The target is a bacterial DUF2249 domain-containing protein.

Target sequence: MSDTEQVLDVRNEPPFRRHELIFRTYQALQPGEGFLLVNDHDPKPLYYQFSAEHAGEFTWDYVETGPDVWRVRIGRTAP

Starting minibinder sequence: SNERLFKAVQRQMFKRVDELFRLGKINKEEVKKQAKILEKYSKETLSKLKEKMKGEEEYQKRIDKLAKTLEMLFKELKQ

Backbone model:
Amino acid sequence: MSDTEQVLDVRNEPPFRRHELIFRTYQALQPGEGFLLVNDHDPKPLYYQFSAEHAGEFTWDYVETGPDVWRVRIGRTAP
Amino acid sequence: SNERLFKAVQRQMFKRVDELFRLGKINKEEVKKQAKILEKYSKETLSKLKEKMKGEEEYQKRIDKLAKTLEMLFKELKQ
Repeated sequence: MSDTEQVLDVRNEPPFRRHELIFRTYQALQPGEGFLLVNDHDPKPLYYQFSAEHAGEFTWDYVETGPDVWRVRIGRTAP
Repeated sequence: SNERLFKAVQRQMFKRVDELFRLGKINKEEVKKQAKILEKYSKETLSKLKEKMKGEEEYQKRIDKLAKTLEMLFKELKQ
């Protein structure tokens, strides 16, 4: 298992694939794991979806806030 | 089931709003127009969902919370 943080850069993905790819990546995490989402816009609506579907189970930390590149560390909480 | 239907509506709304957040990076005037259209659609959709789930107190609360979150996001898109 790699010790480096998984990076998911969706900027080169067609828009219709981005949402599924992000949630598939999240669903594959073990407790305490995370990934760095690299996006071309503020993914704020995604935050609220995570809050609605995974309340208390995820973490969300903005690392870079635009204007051109948005980086958010998304993780699954440990028990 | 009511859970499957609610989740499908919720996911659709957040996905559509995220697509408008992306559009806002490209064309601010177009995103305002599309946000008003989506907002009308979301209000109609959530009203129908509340009626379909009439008497389901927990779903009424969840639909109201979703509506409040979407209102906040639409306000941001229309700024």

All structures and outcomes described here are computed predictions, and none has been checked by experiment.

## Variant 1: Arg22 to Phe

Binder Arg22, in helix 1, forms a salt bridge with target Asp40, rests against His41 and lies near the like-charged target Arg18. With Phe in its place, predicted binding is weaker than for the parent, which is the starting design.

The ring contacts target Pro15, Arg18, Asp40 and His41, but the salt bridge is gone. Binder Asp18 and Phe21 also lose packing against target His41 and Lys44, respectively. The new contacts apparently do not offset these losses, and Arg22 stays.

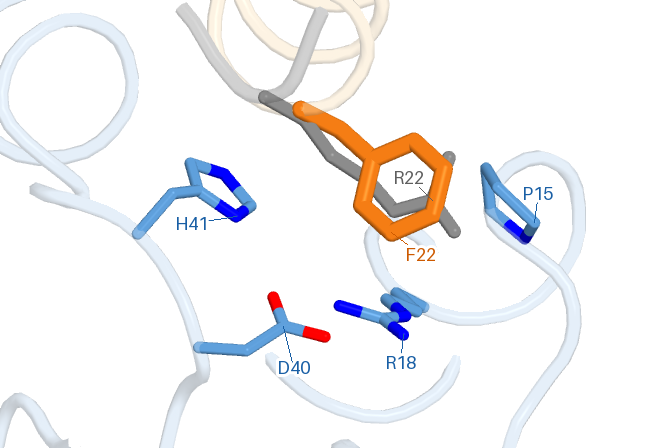
Binder Arg22 to Phe, with the old side chain in gray, the new one in orange and target Pro15, Arg18, Asp40 and His41 in blue. The close-ups each come from a single predicted structure, whose polar contacts are dashed; some don't hold up in repeat predictions, and the text doesn't count them.

## Variant 2: Arg22 to Tyr

The same binder arginine, partner of target Asp40, becomes Tyr. Versus the parent, this variant is predicted to bind about equally well, and it is not adopted.

Tyr touches the same target residues as Phe and incurs the same losses. In addition, binder Glu19 gains contact with target Pro15, while binder Glu76 loses packing against target Lys44. The hydroxyl may suit this partly charged patch better than a bare ring does.

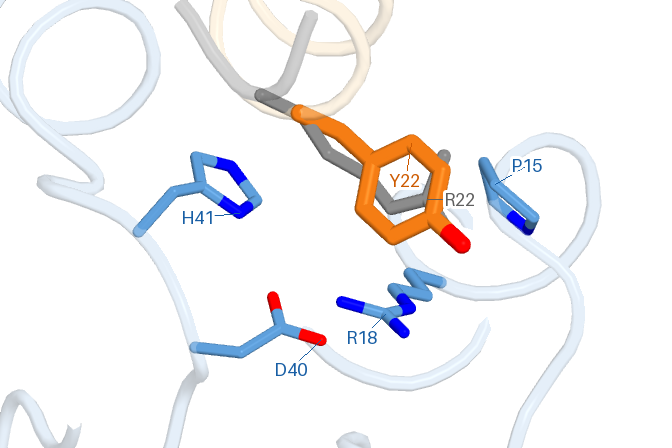
Binder Arg22 to Tyr beside target Pro15, Arg18, Asp40 and His41.

## Variant 3: Phe14 to Ser, Asp18 to His, Leu73 to Gln

In binder helix 1, Phe14 lies against target Tyr48 and Gln49, while binder Asp18 hydrogen-bonds to target His41 and touches Pro45. Binder Leu73, in helix 3, contacts target Lys44 and Tyr48. The predicted result of replacing all three is far worse than for the parent, which is retained.

The variant cannot be placed reliably on the target. Lost hydrophobic packing and a disturbed hydrogen bond are plausible causes, but their effects cannot be separated.

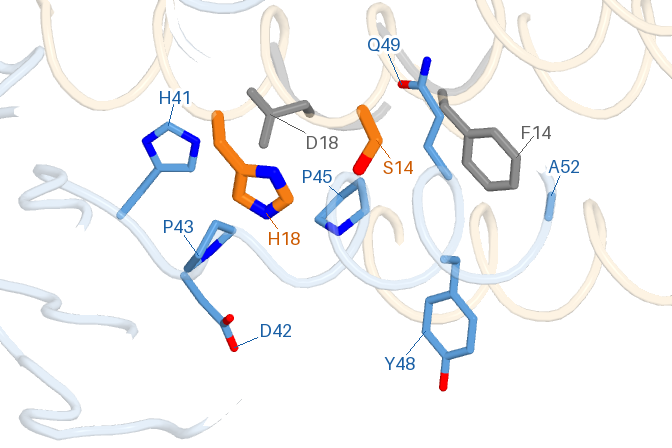
Binder Asp18 to His and Phe14 to Ser, laid onto the parent's pose, near target His41, Pro45, Tyr48 and Gln49.

## Variant 4: Phe14 to Thr

Only binder Phe14, the ring against target Tyr48 and Gln49, changes here. With Thr in place, modelled binding is much weaker than for the parent, so Phe stays.

Thr touches target Pro45 and Gln49 but not Tyr48, and binder Lys25 gains a hydrogen bond to the backbone of target Asp40. The small side chain probably cannot cover the target helix as the phenyl ring does.

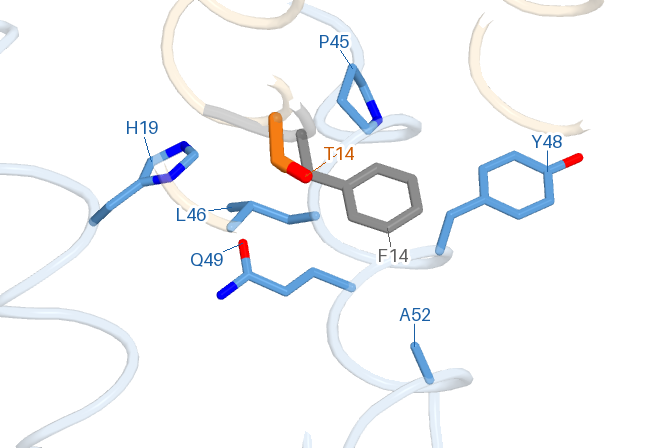
Binder Phe14 to Thr among target His19, Pro45, Tyr48 and Gln49.

## Variant 5: Asp18 to Tyr

Binder Asp18, which hydrogen-bonds to target His41 next to Pro45, becomes Tyr. Versus the parent, the variant is expected to bind far worse and is discarded.

No dependable bound arrangement emerges. A bulky ring is probably unable to reproduce the short polar link to the target histidine.

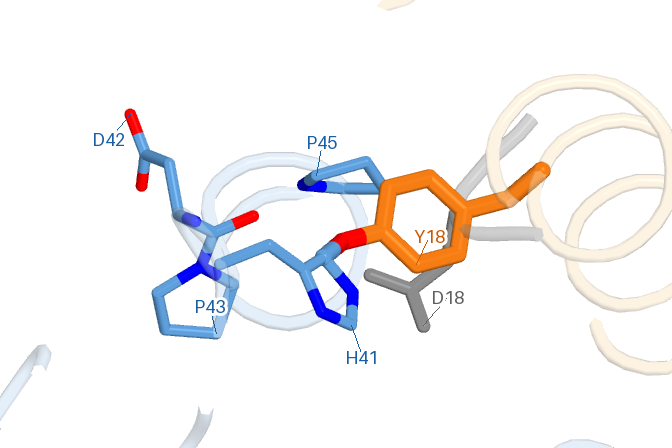
Binder Asp18 to Tyr beside target His41, Asp42, Pro43 and Pro45.

## Variant 6: Phe14 to Thr, Arg22 to Asn, Thr69 to Met

Binder Phe14 and Thr69, the latter in helix 3, both touch target Tyr48, while binder Arg22 pairs with target Asp40. The computed comparison with the parent comes out far worse, and none of the substitutions is kept.

The variant's position on the target is uncertain. Phe14 to Thr is very damaging alone and could account for the result, leaving the other two effects unknown.

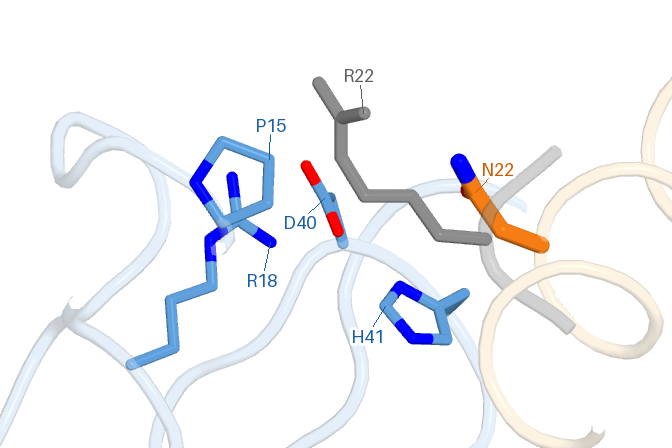
Binder Arg22 to Asn near target Pro15, Arg18, Asp40 and His41.

## Variant 7: Phe14 to Tyr, Arg22 to Lys, Leu73 to His

Binder Phe14 and Leu73 share target Tyr48 as a packing partner, and binder Arg22 bridges to target Asp40. With these substitutions in place, predicted binding is far weaker than for the parent, which stands.

New contacts cannot be assigned with confidence. Although the ring at binder position 14 and the charge at 22 survive, added polarity around target Tyr48 may be costly. No single substitution can be blamed.

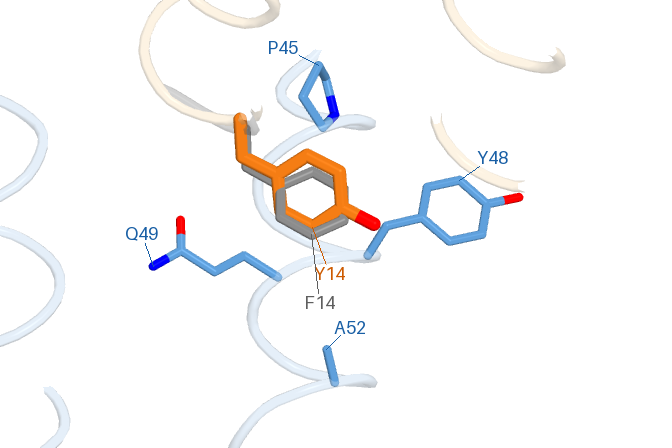
Binder Phe14 to Tyr, overlaid on the parent's pose, with target Pro45, Tyr48, Gln49 and Ala52.

## Variant 8: Met72 to Gln

Binder Met72, in helix 3, leans against target Tyr48. Versus the parent, the Gln variant is predicted to bind about as well, and Met is retained.

Gln makes no persistent contact with the target. This suggests that the methionine contact contributes much less than the packing of binder Phe14.

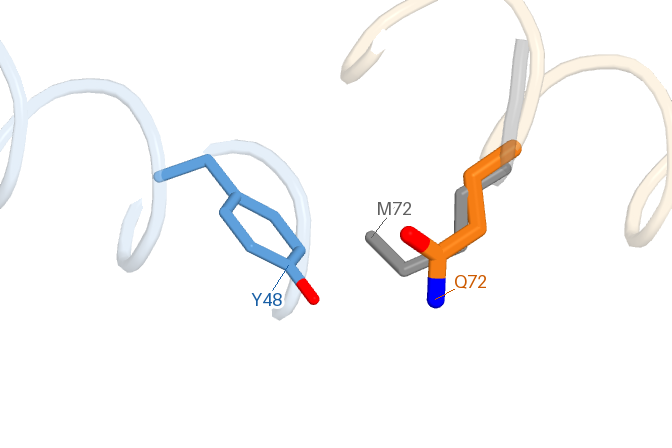
Binder Met72 to Gln beside target Tyr48.

## Variant 9: Phe14 to Trp, Val17 to Leu, Asp18 to Leu

These helix 1 residues of the binder cover adjoining sites: Phe14 meets target Tyr48 and Gln49, Val17 meets target Pro45, and Asp18 bonds to target His41. Set against the parent, the prediction is far worse, and the variant is dropped.

It settles into no trustworthy pose. Leu at binder position 18 cannot make the side-chain hydrogen bond, and the combined bulk may crowd the interface, but individual effects are unresolved.

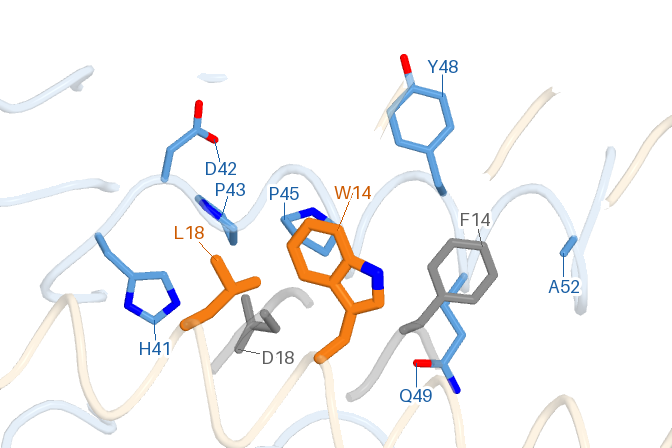
Binder Asp18 to Leu and Phe14 to Trp, laid onto the parent's pose, near target His41, Pro45, Tyr48 and Gln49.

## Variant 10: Phe21 to Arg

Binder Phe21, in helix 1, covers target Lys44 and Pro45. With Arg in place, computed binding is much weaker than for the parent, so Phe remains.

Arg keeps those contacts and reaches target His41, while binder Lys25 gains a hydrogen bond to the backbone of target Asp40. However, a positive charge now sits close to target Lys44. Repulsion at a formerly nonpolar contact is the likely penalty.

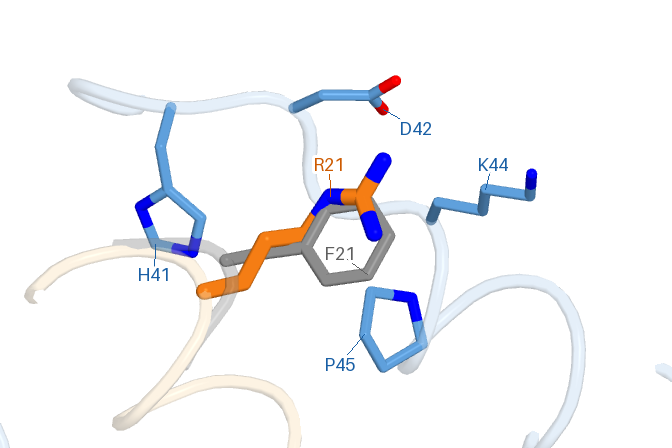
Binder Phe21 to Arg with target His41, Asp42, Lys44 and Pro45.

## Variant 11: Phe14 to Asn

Binder Phe14, the partner of target Tyr48 and Gln49, becomes a small amide. The modelled outcome relative to the parent is far worse, and Asn is rejected.

No reliable complex is obtained. As with Thr, the loss of a broad hydrophobic face is the probable cause.

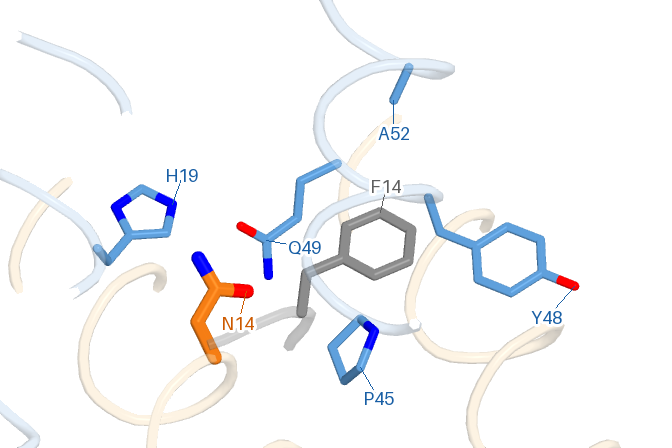
Binder Phe14 to Asn among target His19, Pro45, Tyr48 and Gln49.

## Variant 12: Glu76 to Phe

Binder Glu76, in helix 3, lies alongside target Lys44 and forms a salt bridge with it. Versus the parent, the Phe variant is predicted to bind worse and is not kept.

The ring still touches target Lys44, and binder Lys25 gains packing and a hydrogen bond to the backbone at target Asp40. These contacts seem not to replace the charge pairing.

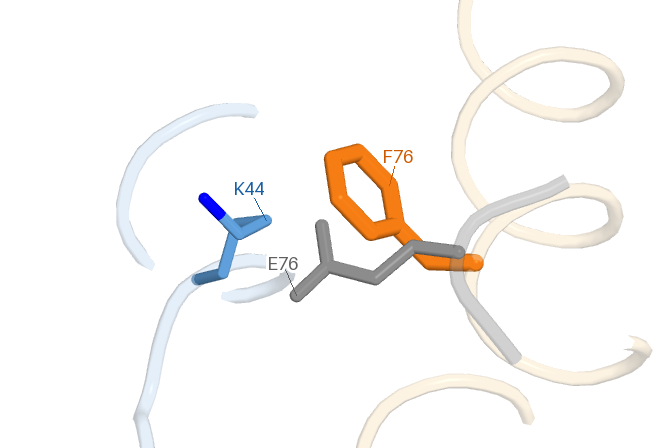
Binder Glu76 to Phe beside target Lys44.

## Variant 13: Arg11 to Gln, Val17 to Ala, Arg22 to Gly

In binder helix 1, Arg11 and Arg22 form salt bridges with target Glu53 and Asp40, respectively, and binder Val17 touches target Pro45. With all three substitutions in place, predicted binding is stronger than for the parent, and this variant becomes the new parent.

Binder Gln11 now contacts target His19, Ala17 still meets target Pro45, and Gly22 only grazes target His41. Binder Asp18 adds a backbone hydrogen bond with target His41 and contact with target Leu46, while binder Glu76 loses packing against target Lys44. Removing bulk and positive charge near target Arg18 may let the helix seat better, although no substitution can be credited alone.

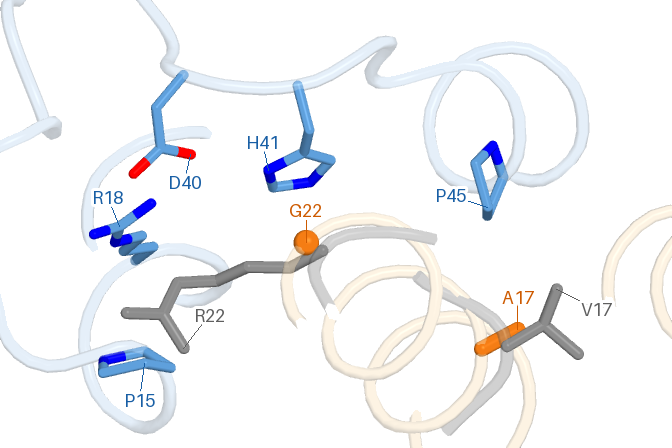
Binder Arg22 to Gly and Val17 to Ala with target Pro15, Arg18, Asp40, His41 and Pro45.

## Variant 14: Gly22 to Gln, Ala67 to Lys, Met72 to Lys

Binder Gly22 brushes target His41. In binder helix 3, Ala67 has no lasting target contact and Met72 touches target Tyr48. Versus the new parent, the variant is expected to bind far worse and is set aside.

Binder Gln22 contacts target Pro15 and His41, while binder Lys67 has no stable partner and Lys72 hardly reaches target Tyr48. Binder Asp18 loses its backbone hydrogen bond with target His41, and binder Lys15 leaves target Phe16 and His19. Binder Glu76 regains packing against target Lys44 but nears the like-charged target Asp42. Helix 1 may be less well seated, though the responsible substitution is unclear.

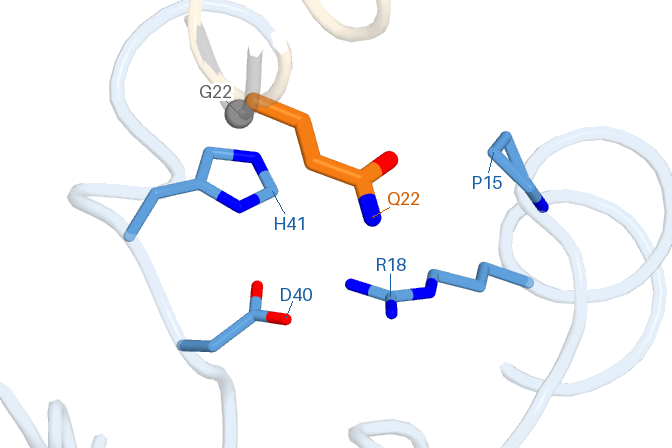
Binder Gly22 to Gln near target Pro15, Arg18, Asp40 and His41.

## Variant 15: Ala17 to Leu

Binder Ala17, which touches target Pro45, becomes Leu. The computed result against the parent is better, and the substitution is carried forward.

Leu contacts the same proline and gains no new partner. Its larger hydrophobic side chain may cover the ring more fully. The result also suggests that this leucine is not the main problem in variant 9, although its neighbours there differ.

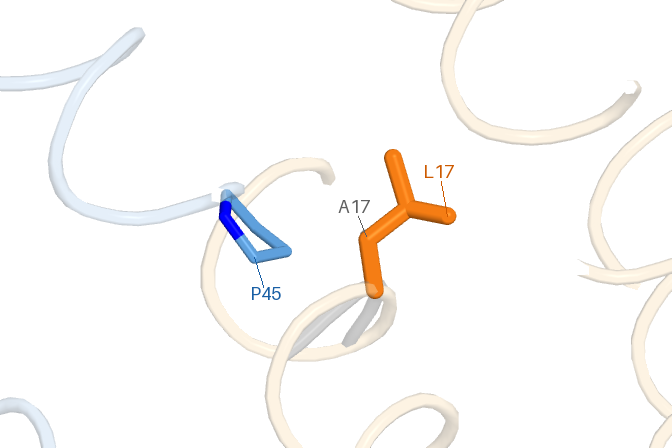
Binder Ala17 to Leu beside target Pro45.

## Variant 16: Val31 to Ala

Binder Val31, in helix 2, makes no sustained contact with the target. With Ala in place, modelled binding is stronger than for the parent, and this variant takes over as parent.

Ala also stays clear of the target, but binder Gln11 trades its contact with target His19 for a hydrogen bond to target Glu53. A subtle shift among the binder's helices is possible, but direct contacts do not explain the gain.

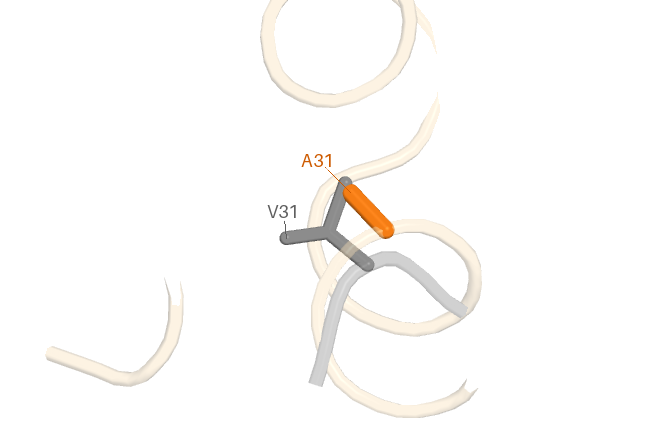
Binder Val31 to Ala, with no target residue close enough to be drawn.

## Variant 17: Asp18 to Trp

Binder Asp18 now has side-chain and backbone hydrogen bonds with target His41 and also touches target Pro45 and Leu46. Versus the parent, the Trp variant is predicted to bind far worse, so Asp stays.

Trp spreads across target Arg18, His19, Ile22, His41, Pro43 and Leu46, and binder Gly22 gains a backbone hydrogen bond with target His41. Yet the aspartate's hydrogen bonds vanish, binder Leu17 leaves target Pro45, and binder Gln10 loses a hydrogen bond to target Glu53. As with Tyr, bulk appears to be no substitute for a compact polar fit.

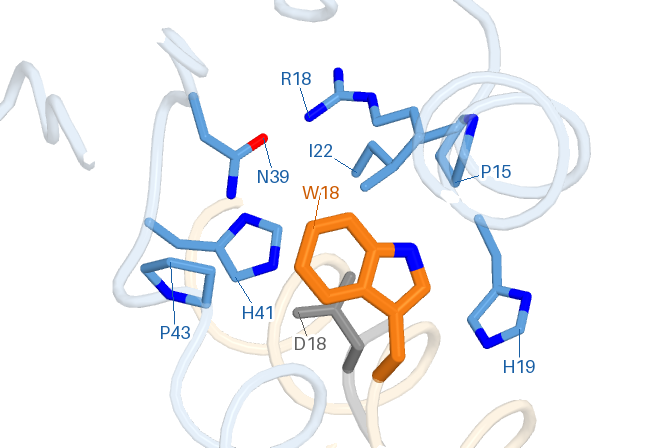
Binder Asp18 to Trp among target Arg18, His19, Ile22, His41 and Pro43.

## Variant 18: Phe21 to Leu

Binder Phe21, which rests on target Pro45 in this parent, becomes Leu. The prediction is roughly equivalent to that for the parent, and Phe is retained.

Leu contacts target His41 and Pro45. Binder Phe14 also reaches target Pro45, while binder Glu76 loses packing against target Lys44. Together with the Arg result, this suggests that the position needs nonpolar character more than an aromatic ring.

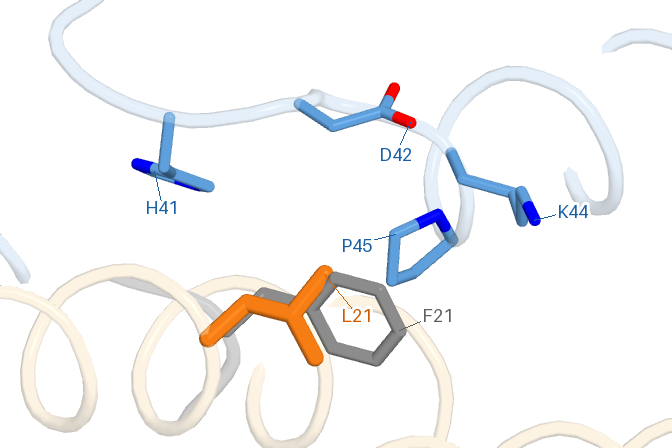
Binder Phe21 to Leu with target His41, Asp42, Lys44 and Pro45.

## Final design and target preferences

The best design is variant 16, which is predicted to bind far better than the starting design and has a confidently modelled interface. It carries Arg11 to Gln, Val17 to Leu (by way of Ala), Arg22 to Gly and Val31 to Ala.

Final sequence: SNERLFKAVQQQMFKRLDELFGLGKINKEEAKKQAKILEKYSKETLSKLKEKMKGEEEYQKRIDKLAKTLEMLFKELKQ

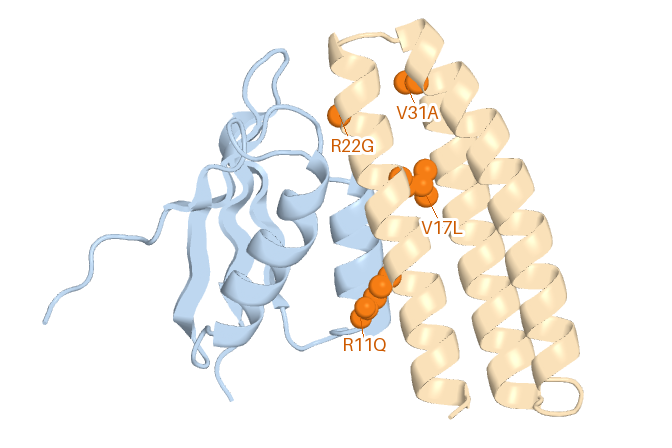
The final complex, with the target in pale blue, the binder in pale orange and the side chains that differ from the start as orange spheres.

The predictions favor a binder that anchors to the target loop at His41 and lays nonpolar side chains over target Pro45 and Tyr48. Helix 1 of the binder carries the core of this interface, with Phe at position 14, a compact hydrogen-bonding Asp at 18, Leu in preference to Ala at 17, and Phe or Leu at 21. Gly at binder position 22 accompanies a predicted gain, but only in combination with other substitutions.

Around this core, the predictions favor an acidic residue at binder position 76, opposite target Lys44. Binder Thr69, Met72 and Leu73 flank target Tyr48, with Met72 replaceable by Gln. Binder Gln10 and Gln11 bond to target Glu53, binder Lys15 meets target Phe16 and His19, and binder Lys25 reaches target His41 and the Pro67 backbone, though the separate value of these contacts is untested.

The substitutions to avoid, according to the predictions, are small polar residues at binder position 14, large aromatics at 18, a positive charge at 21 and a nonpolar ring in place of the acid at 76.